Designing a minibinder against an Aha1-like domain

Let's begin with the surface that the binder covers. It combines a stretch of helix bearing an acidic side chain, a loop that offers a methionine and a leucine before running into a strand, and another loop with a proline and a phenylalanine. This patch belongs to our target, the Activator of Hsp90 ATPase homologue 1/2-like C-terminal domain-containing protein.

Here is the target sequence: MKKSEAPILVRETFDLSIELLWSYLTERELMIQWYFENIPEFQAMLGFETEFEVENEGRVFPHNWKVMAVTPFRKISYNWKYKGFAGDSTVTFELRDLGGKTELSLTHEVLEDFNDEIPEFSRASCQAGWTYFIKERLTRLVNQKSGKE

And here is the starting design, an 87-residue minibinder: QEFSIEELKMLIRMLKRLLKPLQALMIALRARAEEEREKAEGGEGEAAEPEAELEEEIRRIREVMIEIMELMQELFQELMRMREEQQ

In silico complex, binder last:
Amino acid sequence: MKKSEAPILVRETFDLSIELLWSYLTERELMIQWYFENIPEFQAMLGFETEFEVENEGRVFPHNWKVMAVTPFRKISYNWKYKGFAGDSTVTFELRDLGGKTELSLTHEVLEDFNDEIPEFSRASCQAGWTYFIKERLTRLVNQKSGKE
Amino acid sequence: QEFSIEELKMLIRMLKRLLKPLQALMIALRARAEEEREKAEGGEGEAAEPEAELEEEIRRIREVMIEIMELMQELFQELMRMREEQQ
């Protein structure tokens, strides 16, 4: 992922209230079911930090998150780095009420370049990962809990 | 001097515990509002006032939840300030 490239954008519409969808983005007990299962703690509060490791193909990626903005039921932003790796970014989730449905927009913006020699840091890999999390994992979880499987 | 670090942590945790019952109540009220909307679509004619009352109650609960979250944020900022002073 490069600062010179357009931000990653993933958008999906969900058939549930904005308040309920907000809980999937901010409550650890829900986040571990669609996002990362090893998130140790999460608080939707400005300045909250957490870190956790994700292993992929024998490589370990130490995630470091810091909450940078919170507007309840509307927006949460957090800084996204990997401890010991080059790169800096901001991830933003935004919710919009569509009158009975809720639109989720994910934006991942690069502030400092990531090392693209690492396959997991390529823009294509990151785009695919977000699409999988939001359009498949989160969508399936929401449908399961609403009885729409 | 108002609260210790441990007291601030406890207050934030207590406030967070209040959000769950409020969310559960809001879910129940939304389900009830949907039932009243379906009755109005069925031509029964008298559901409009109950639906409007349910939507107003949902709005009030949302406002209370936002105020709780804003108070939690203020307490968390004080907690962070106190931790920085220990360094």
């Amino acid at each position: 992922m490069k600062k010179s490239e357009a931000p990653i954008l993933v958008r999906e519409t969900f058939d549930l209230s904005i308040e309920l969808l907000w809980s999937y983005l901010t409550e650890r007990e829900l986040m571990i079911q669609w996002y990362f299962e090893n998130i140790p703690e999460f608080q939707a509060m400005l300045g909250f930090e957490t870190e956790f490791e994700v292993e992929n193909e024998g490589r370990v990626f130490p995630h470091n998150w810091k909450v940078m903005a919170v507007t309840p039921f509307r927006k949460i932003s957090y800084n996204w780095k990997y401890k010991g790796f080059a790169g800096d970014s901001t991830v933003t989730f935004e919710l919009r009420d569509l009158g009975g449905k809720t639109e989720l927009s994910l934006t991942h913006e690069v502030l400092e370049d990531f090392n693209d020699e690492i396959p997991e840091f390529s823009r294509a890999s990151c785009q695919a990962g977000w699409t999988y999390f939001i359009k498949e994992r989160l969508t399936r979880l929401v449908n399961q809990k609403s009885g729409k499987e | 001097q108002e609260f210790s670090i441990e007291e601030l942590k406890m207050l934030i945790r207590m406030l967070k515990r209040l959000l769950k019952p409020l969310q559960a109540l809001m879910i129940a009220l939304r389900a009830r509002a949907e039932e009243e909307r379906e009755k109005a679509e069925g031509g029964e004619g008298e559901a409009a006032e109950p639906e409007a009352e349910l939507e107003e109650e949902i709005r009030r609960i949302r406002e209370v939840m936002i105020e709780i979250m804003e108070l939690m944020q203020e307490l968390f900022q004080e907690l962070m300030r106190m931790r920085e002073e220990q360094q």

Every structure and effect we discuss comes from computation, and none from experiment.

The binder's first helix lies along target Ser17, Glu19, Leu20, Ser23 and Glu27, and reaches Gln43 and Met45. Its second helix covers target Pro72 and Phe73 and the run from Met45 to Phe48, and also makes a salt bridge to Glu19. Each trial mutates the best binder so far, which we call the current lead.

In trial 1, the binder carrying Gln77→Leu + Met80→Gln is predicted to match the starting design in binding. Both sites are on the second helix. Gln77 hydrogen-bonds to the backbone of target Leu46, which leucine only grazes. Met80 rests on target Gly47, and glutamine keeps that contact while adding a hydrogen bond to its backbone. The loss and gain may cancel, or neither may matter much. We keep the starting design.

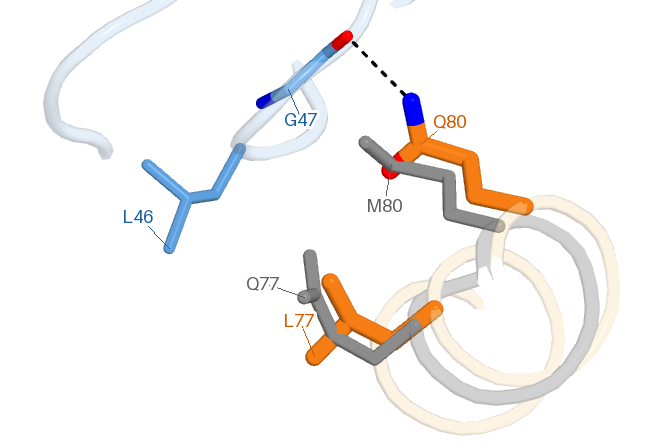
Gln77→Leu + Met80→Gln beside target Leu46 and Gly47, with old side chains in gray, new ones in orange and target residues in blue. The close-ups each come from a single predicted structure, whose polar contacts are dashed; the text goes by what most predictions agree on, which may be fewer bonds.

Trial 2 is Arg30→His, and predicted affinity goes up. On the first helix, Arg30 lies against target Ser17 and forms a salt bridge with target Glu19. Histidine keeps the Ser17 contact and hydrogen-bonds to Glu19 instead. Perhaps a compact ring serves this spot with less flexibility to give up than a long arginine. This variant becomes the current lead.

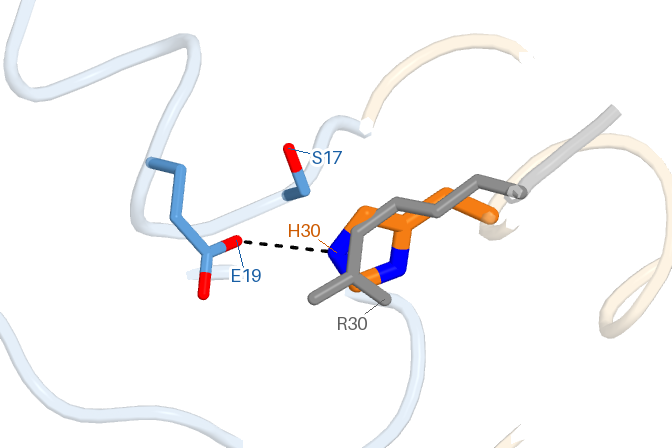
Arg30→His with target Ser17 and Glu19.

Trial 3, Arg62→Tyr + Gln73→Lys, probably gives a far worse binder, by the prediction. In the current lead's second helix, Arg62 makes a salt bridge to target Glu19 and leans on target Phe73, while Gln73 sits against target Met45 and Leu46 and hydrogen-bonds to the Leu46 backbone. The variant cannot be placed reliably on the target, so we have no new contacts to read and cannot divide the blame. Both mutations are dropped.

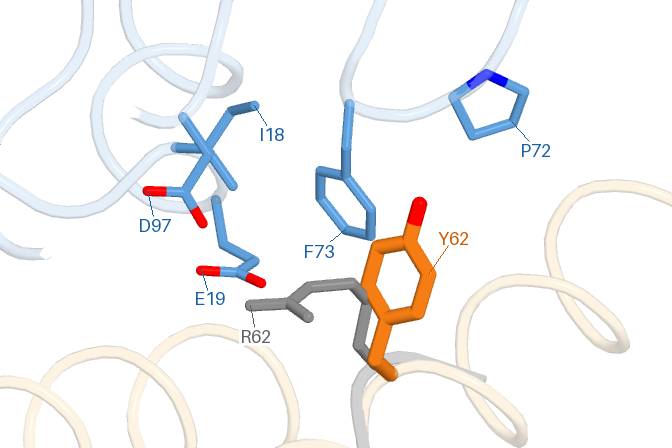
Arg62→Tyr, with the variant laid onto the earlier design's pose, near target Glu19, Pro72 and Phe73.

In trial 4, the computed effect of His30→Asn + Met72→Tyr on binding is strongly detrimental. Asn30 hydrogen-bonds to target Ser17 instead of Glu19, and rests against Glu19 and Leu20. On the second helix, Tyr72 keeps methionine's contact with target Met45 and reaches Leu46, bonding to its backbone. But the whole binder shifts. Although contacts form elsewhere, binder Ile27 leaves target Leu20, and binder Ile66 and Met69 leave target Phe73. That rearrangement may be the cost, and either mutation could cause it.

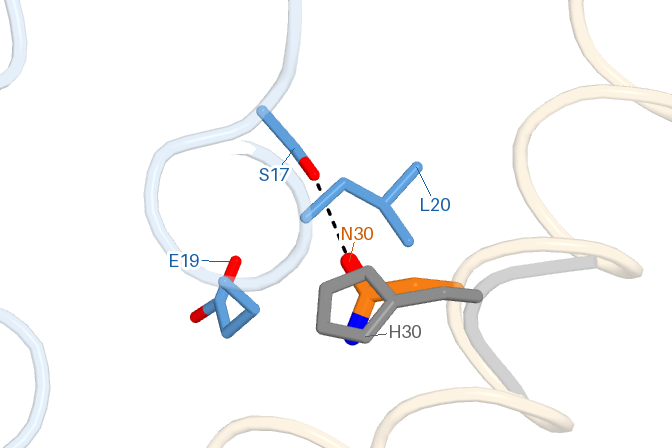
His30→Asn, with the old binder laid onto the new pose, beside target Ser17, Glu19 and Leu20.

Trial 5 tries Lys16→Glu + Arg62→Met, and modelled binding drops. Lys16, on the first helix, only brushes target Gln43 in the current lead, whereas glutamate hydrogen-bonds to it. Met62 touches target Glu19 and Phe73 but has no charge to sustain arginine's salt bridge. That loss is a plausible cause, though the pair does not isolate it.

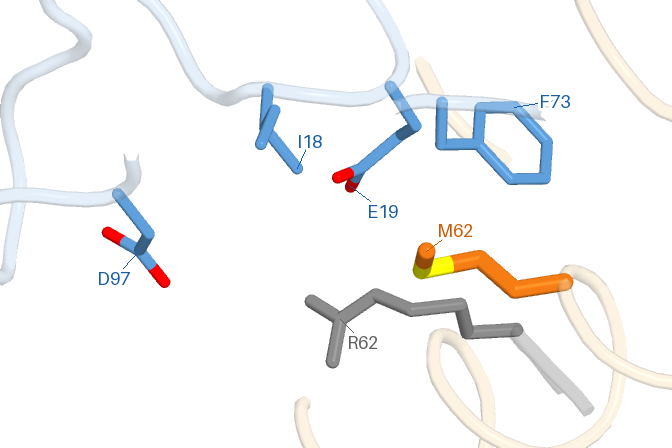
Arg62→Met among target Ile18, Glu19, Phe73 and Asp97.

In trial 6, the binder with Ile27→Glu + Met65→Leu is expected to bind about as well as the current lead. Binder position 27 still lies against target Leu20, presumably through the carbon stem of the glutamate. On the second helix, leucine takes over methionine's nonpolar contact with target Phe73. As with every tie, the current lead stays.

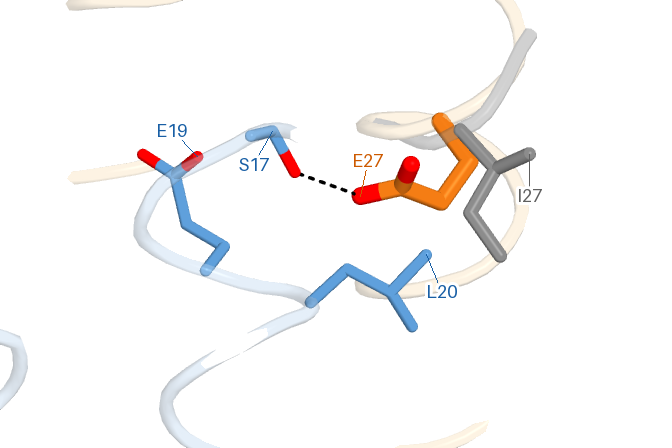
Binder Ile27→Glu next to target Ser17, Glu19 and Leu20.

Trial 7 is Glu38→Ala, and predicted affinity stays about the same. Neither side chain at this first-helix position makes lasting contact with the target, so removing the charge apparently costs the interface little.

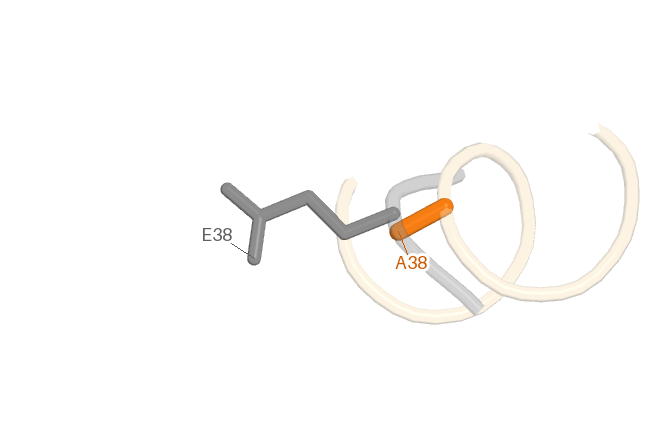
Glu38→Ala, with no target residue close enough to draw.

Trial 8, Lys20→Phe + Gln77→Glu, is probably a neutral change, according to the model. Lys20 on the first helix loses its salt bridge to target Glu27, and phenylalanine finds no steady partner. Glu77 gives up the hydrogen bond to the backbone of target Leu46. Meanwhile, binder Lys16 pairs with target Glu27, and binder Gln23 bonds to the backbone of target Glu19, which may make up the difference.

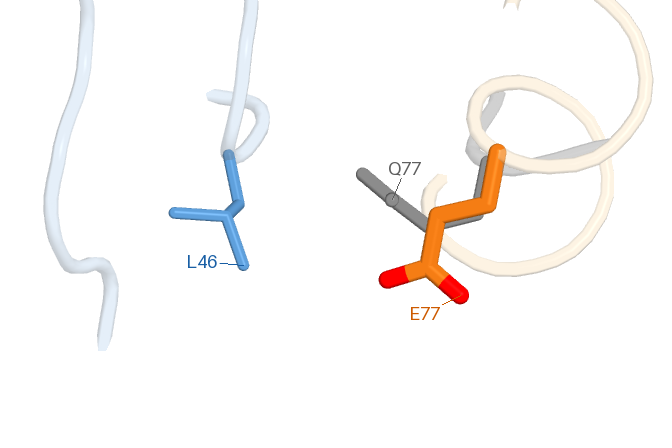
Gln77→Glu beside target Leu46.

In trial 9, the predicted effect of Met72→Gln + Gln77→Thr on binding is neutral. Glutamine, similar in length to methionine, still rests on target Met45. The short threonine loses hold of target Leu46. Leucine, glutamate and threonine have now each been tolerated at binder position 77, always with another mutation, which suggests that its hydrogen bond is dispensable.

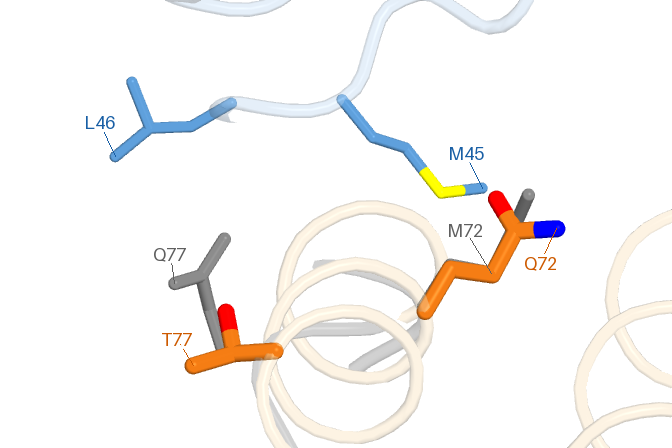
Met72→Gln + Gln77→Thr with target Met45 and Leu46.

Trial 10 tries Arg37→Tyr + Phe76→Leu, and binding falls sharply in the model. Position 37, on the first helix, has no regular contact with the target before or after. Phe76, on the second, spreads across target Met45, Gly47 and Phe48, while leucine reaches only Met45. The lost ring is the likelier explanation, since a smaller, branched side chain covers less of this surface, but it is not tested alone.

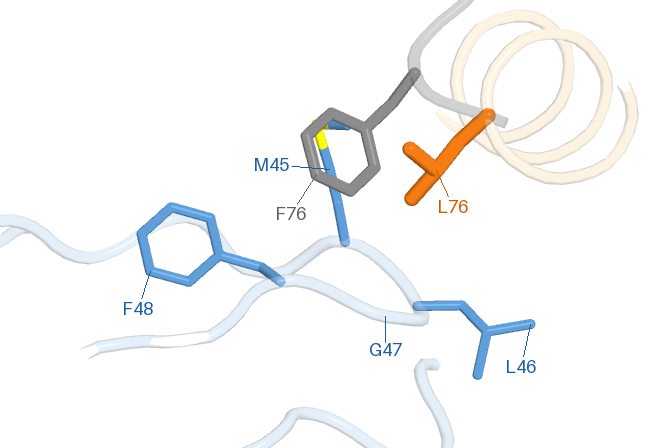
Phe76→Leu against target Met45, Leu46, Gly47 and Phe48.

In trial 11, the binder carrying Pro21→Lys + Glu57→Gln comes out level with the current lead in computed binding. The sites are on the first and second helices respectively, and neither engages the target steadily in either form. Replacing a proline can stabilize a helix, but no benefit shows here.

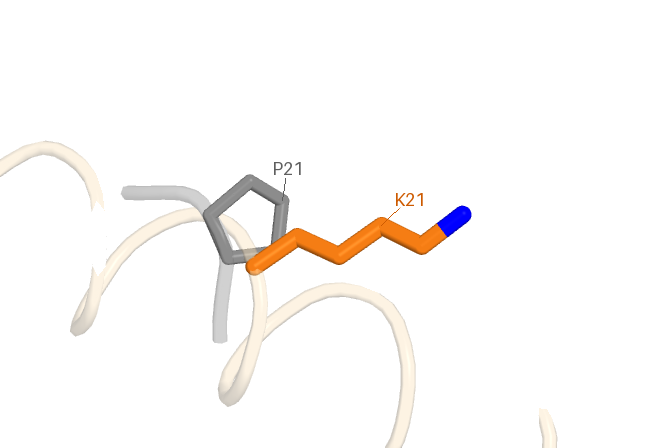
Pro21→Lys, with no target residue near enough to appear.

Trial 12 is Gln73→Trp, and predicted affinity goes down steeply. Remember that this glutamine fits against target Met45 and Leu46 and bonds to the Leu46 backbone. With tryptophan, no dependable bound arrangement emerges. We can infer that the bulky ring fails to reproduce that fit, though we cannot see how. Here a single mutation accounts for the whole loss.

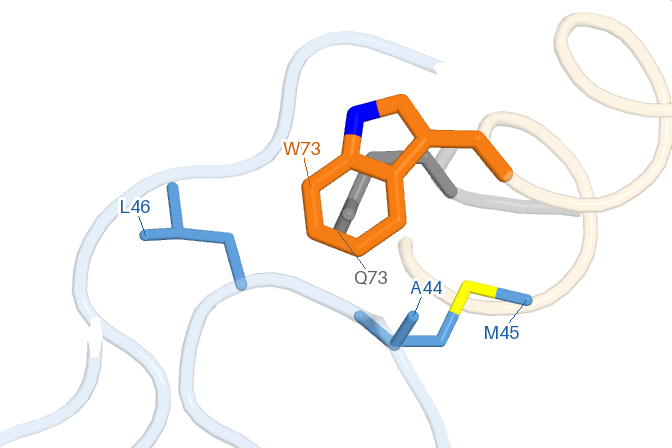
Binder Gln73→Trp near target Ala44, Met45 and Leu46.

Trial 13, Arg62→Leu + Ile66→Val, is probably a much weaker binder, going by the prediction. Leu62 touches target Glu19 and Phe73, but the salt bridge is gone again. One turn along the helix, valine keeps isoleucine's contact with target Phe73, using a smaller side chain. The missing charge is the main suspect, although thinner packing may contribute.

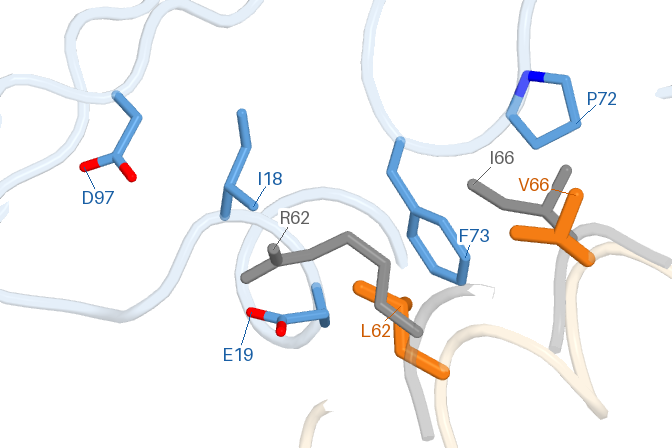
Arg62→Leu + Ile66→Val around target Glu19, Pro72 and Phe73.

In trial 14, the modelled effect of Gln23→Leu + Met26→Ile on binding is favorable. Both are on the first helix. Binder Gln23, which hydrogen-bonds to target Ser23 in the starting design, only skims target Ser23 and Glu27 in the current lead. Leucine settles against target Glu19 instead, and Ile26 keeps methionine's contact with that same residue. Nonpolar side chains may fit well along the glutamate's carbon stem, but the credit belongs to the pair. This becomes the current lead, with His30 retained.

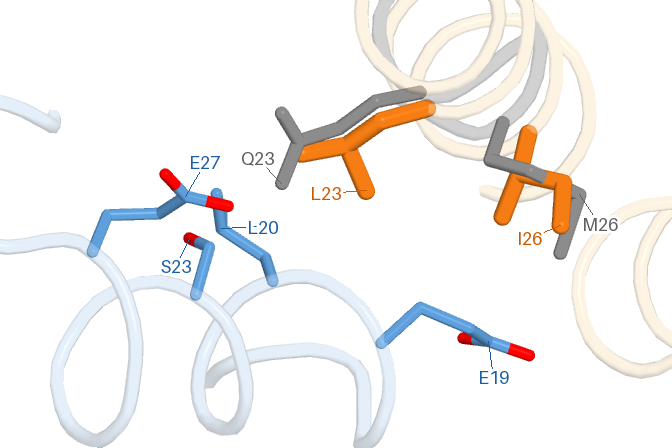
Gln23→Leu + Met26→Ile facing target Glu19, Leu20, Ser23 and Glu27.

Trial 15 tries Lys16→Tyr, and computed binding holds steady. In the new lead, Lys16 makes a salt bridge to target Glu27 and a hydrogen bond to target Gln43, while tyrosine hardly reaches either. Those polar links seem to add little, perhaps because water competes for them. The lysine stays.

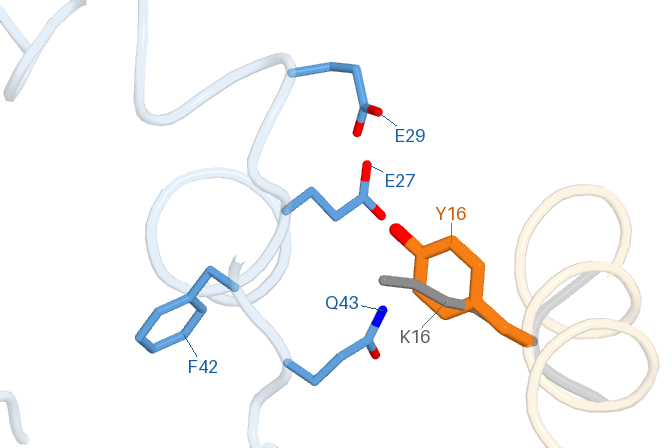
Lys16→Tyr with target Glu27, Glu29, Phe42 and Gln43.

In trial 16, the binder carrying Arg62→Tyr is predicted to bind far less well than the current lead. Tyrosine lies against target Glu19 and Phe73, but cannot pair charges with Glu19 as arginine does. This time position 62 is isolated. Together with the methionine and leucine variants, it suggests that packing here cannot stand in for the salt bridge.

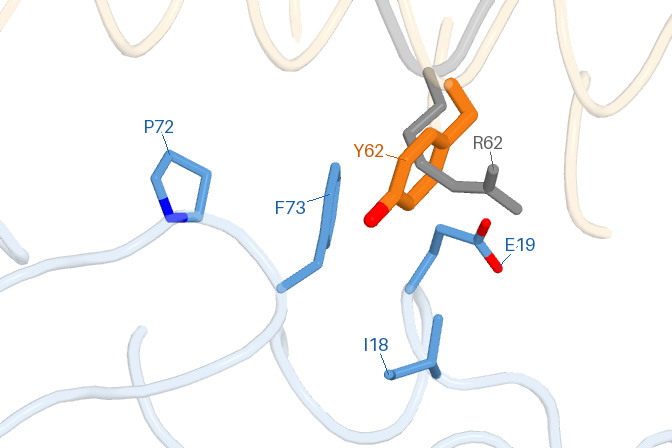
Arg62→Tyr beside target Ile18, Glu19, Pro72 and Phe73.

Trial 17 is Ala28→Gly, and predicted affinity is essentially unchanged. This first-helix position has no persistent contact with the target in either form. Glycine tends to loosen a helix, but any such cost does not register.

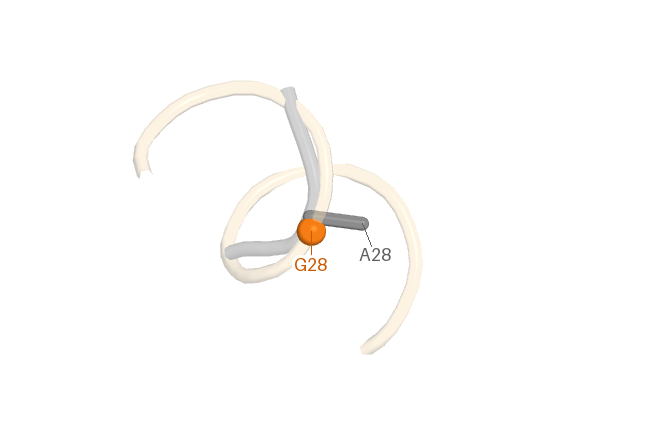
Ala28→Gly, with no target residue within drawing range.

Trial 18, Ile12→Leu + Phe76→Leu, probably makes a far poorer binder, as modelled. Ile12, on the first helix, rests on target Met45, and leucine loses that contact. Leu76 keeps target Met45 and Phe48 but misses Gly47, and binder Lys16 also loses its hydrogen bond to target Gln43. Both variants containing Phe76→Leu fare badly, which points toward the ring, though position 12 may share the blame here.

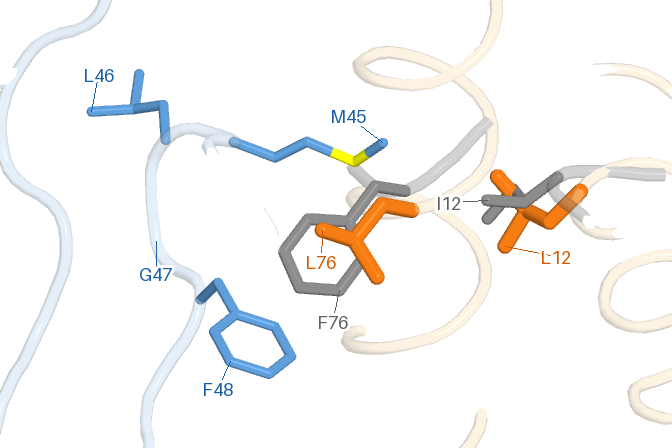
Ile12→Leu + Phe76→Leu over target Met45, Leu46, Gly47 and Phe48.

The best design overall is therefore the one from trial 14, carrying Gln23→Leu + Met26→Ile + Arg30→His. It is predicted to bind better than the starting design, and its interface is modelled with confidence.

Here is its sequence: QEFSIEELKMLIRMLKRLLKPLLALIIALHARAEEEREKAEGGEGEAAEPEAELEEEIRRIREVMIEIMELMQELFQELMRMREEQQ

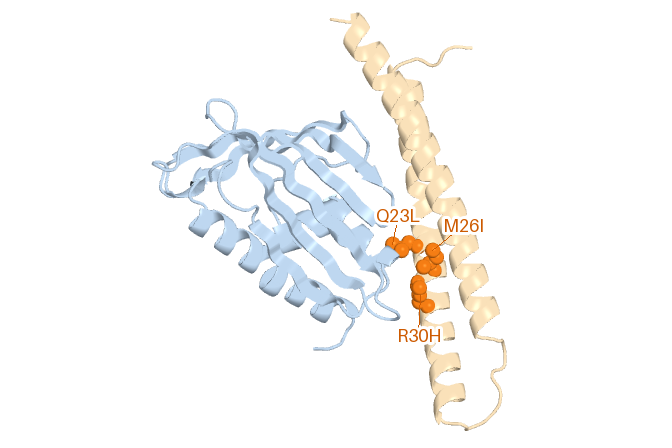
The whole final complex, with the target in pale blue, the binder in pale orange and the side chains from Gln23→Leu + Met26→Ile + Arg30→His as orange spheres.

So what does this target want from a binder? The predictions favor surrounding target Glu19, with binder Arg62 supplying a positive charge, His30 a hydrogen bond, and Leu23 and Ile26, as a pair, nonpolar packing. Next door, binder Met65, Ile66 and Met69 give target Pro72 and Phe73 a hydrophobic cover. Along target Met45 to Phe48, the predictions favor a glutamine at binder position 73 that can bond to the backbone, and most likely an aromatic ring at 76, with Ile12 kept against target Met45.

There appears to be more freedom at binder positions 16, 20, 27, 77 and 80, and the mutations confined to sites away from the interface make little predicted difference. What the predictions advise against is an uncharged residue at 62, tryptophan and possibly lysine at 73, shrinking the ring at 76 to leucine, and combinations such as Asn30 with Tyr72 that shift the binder on this surface.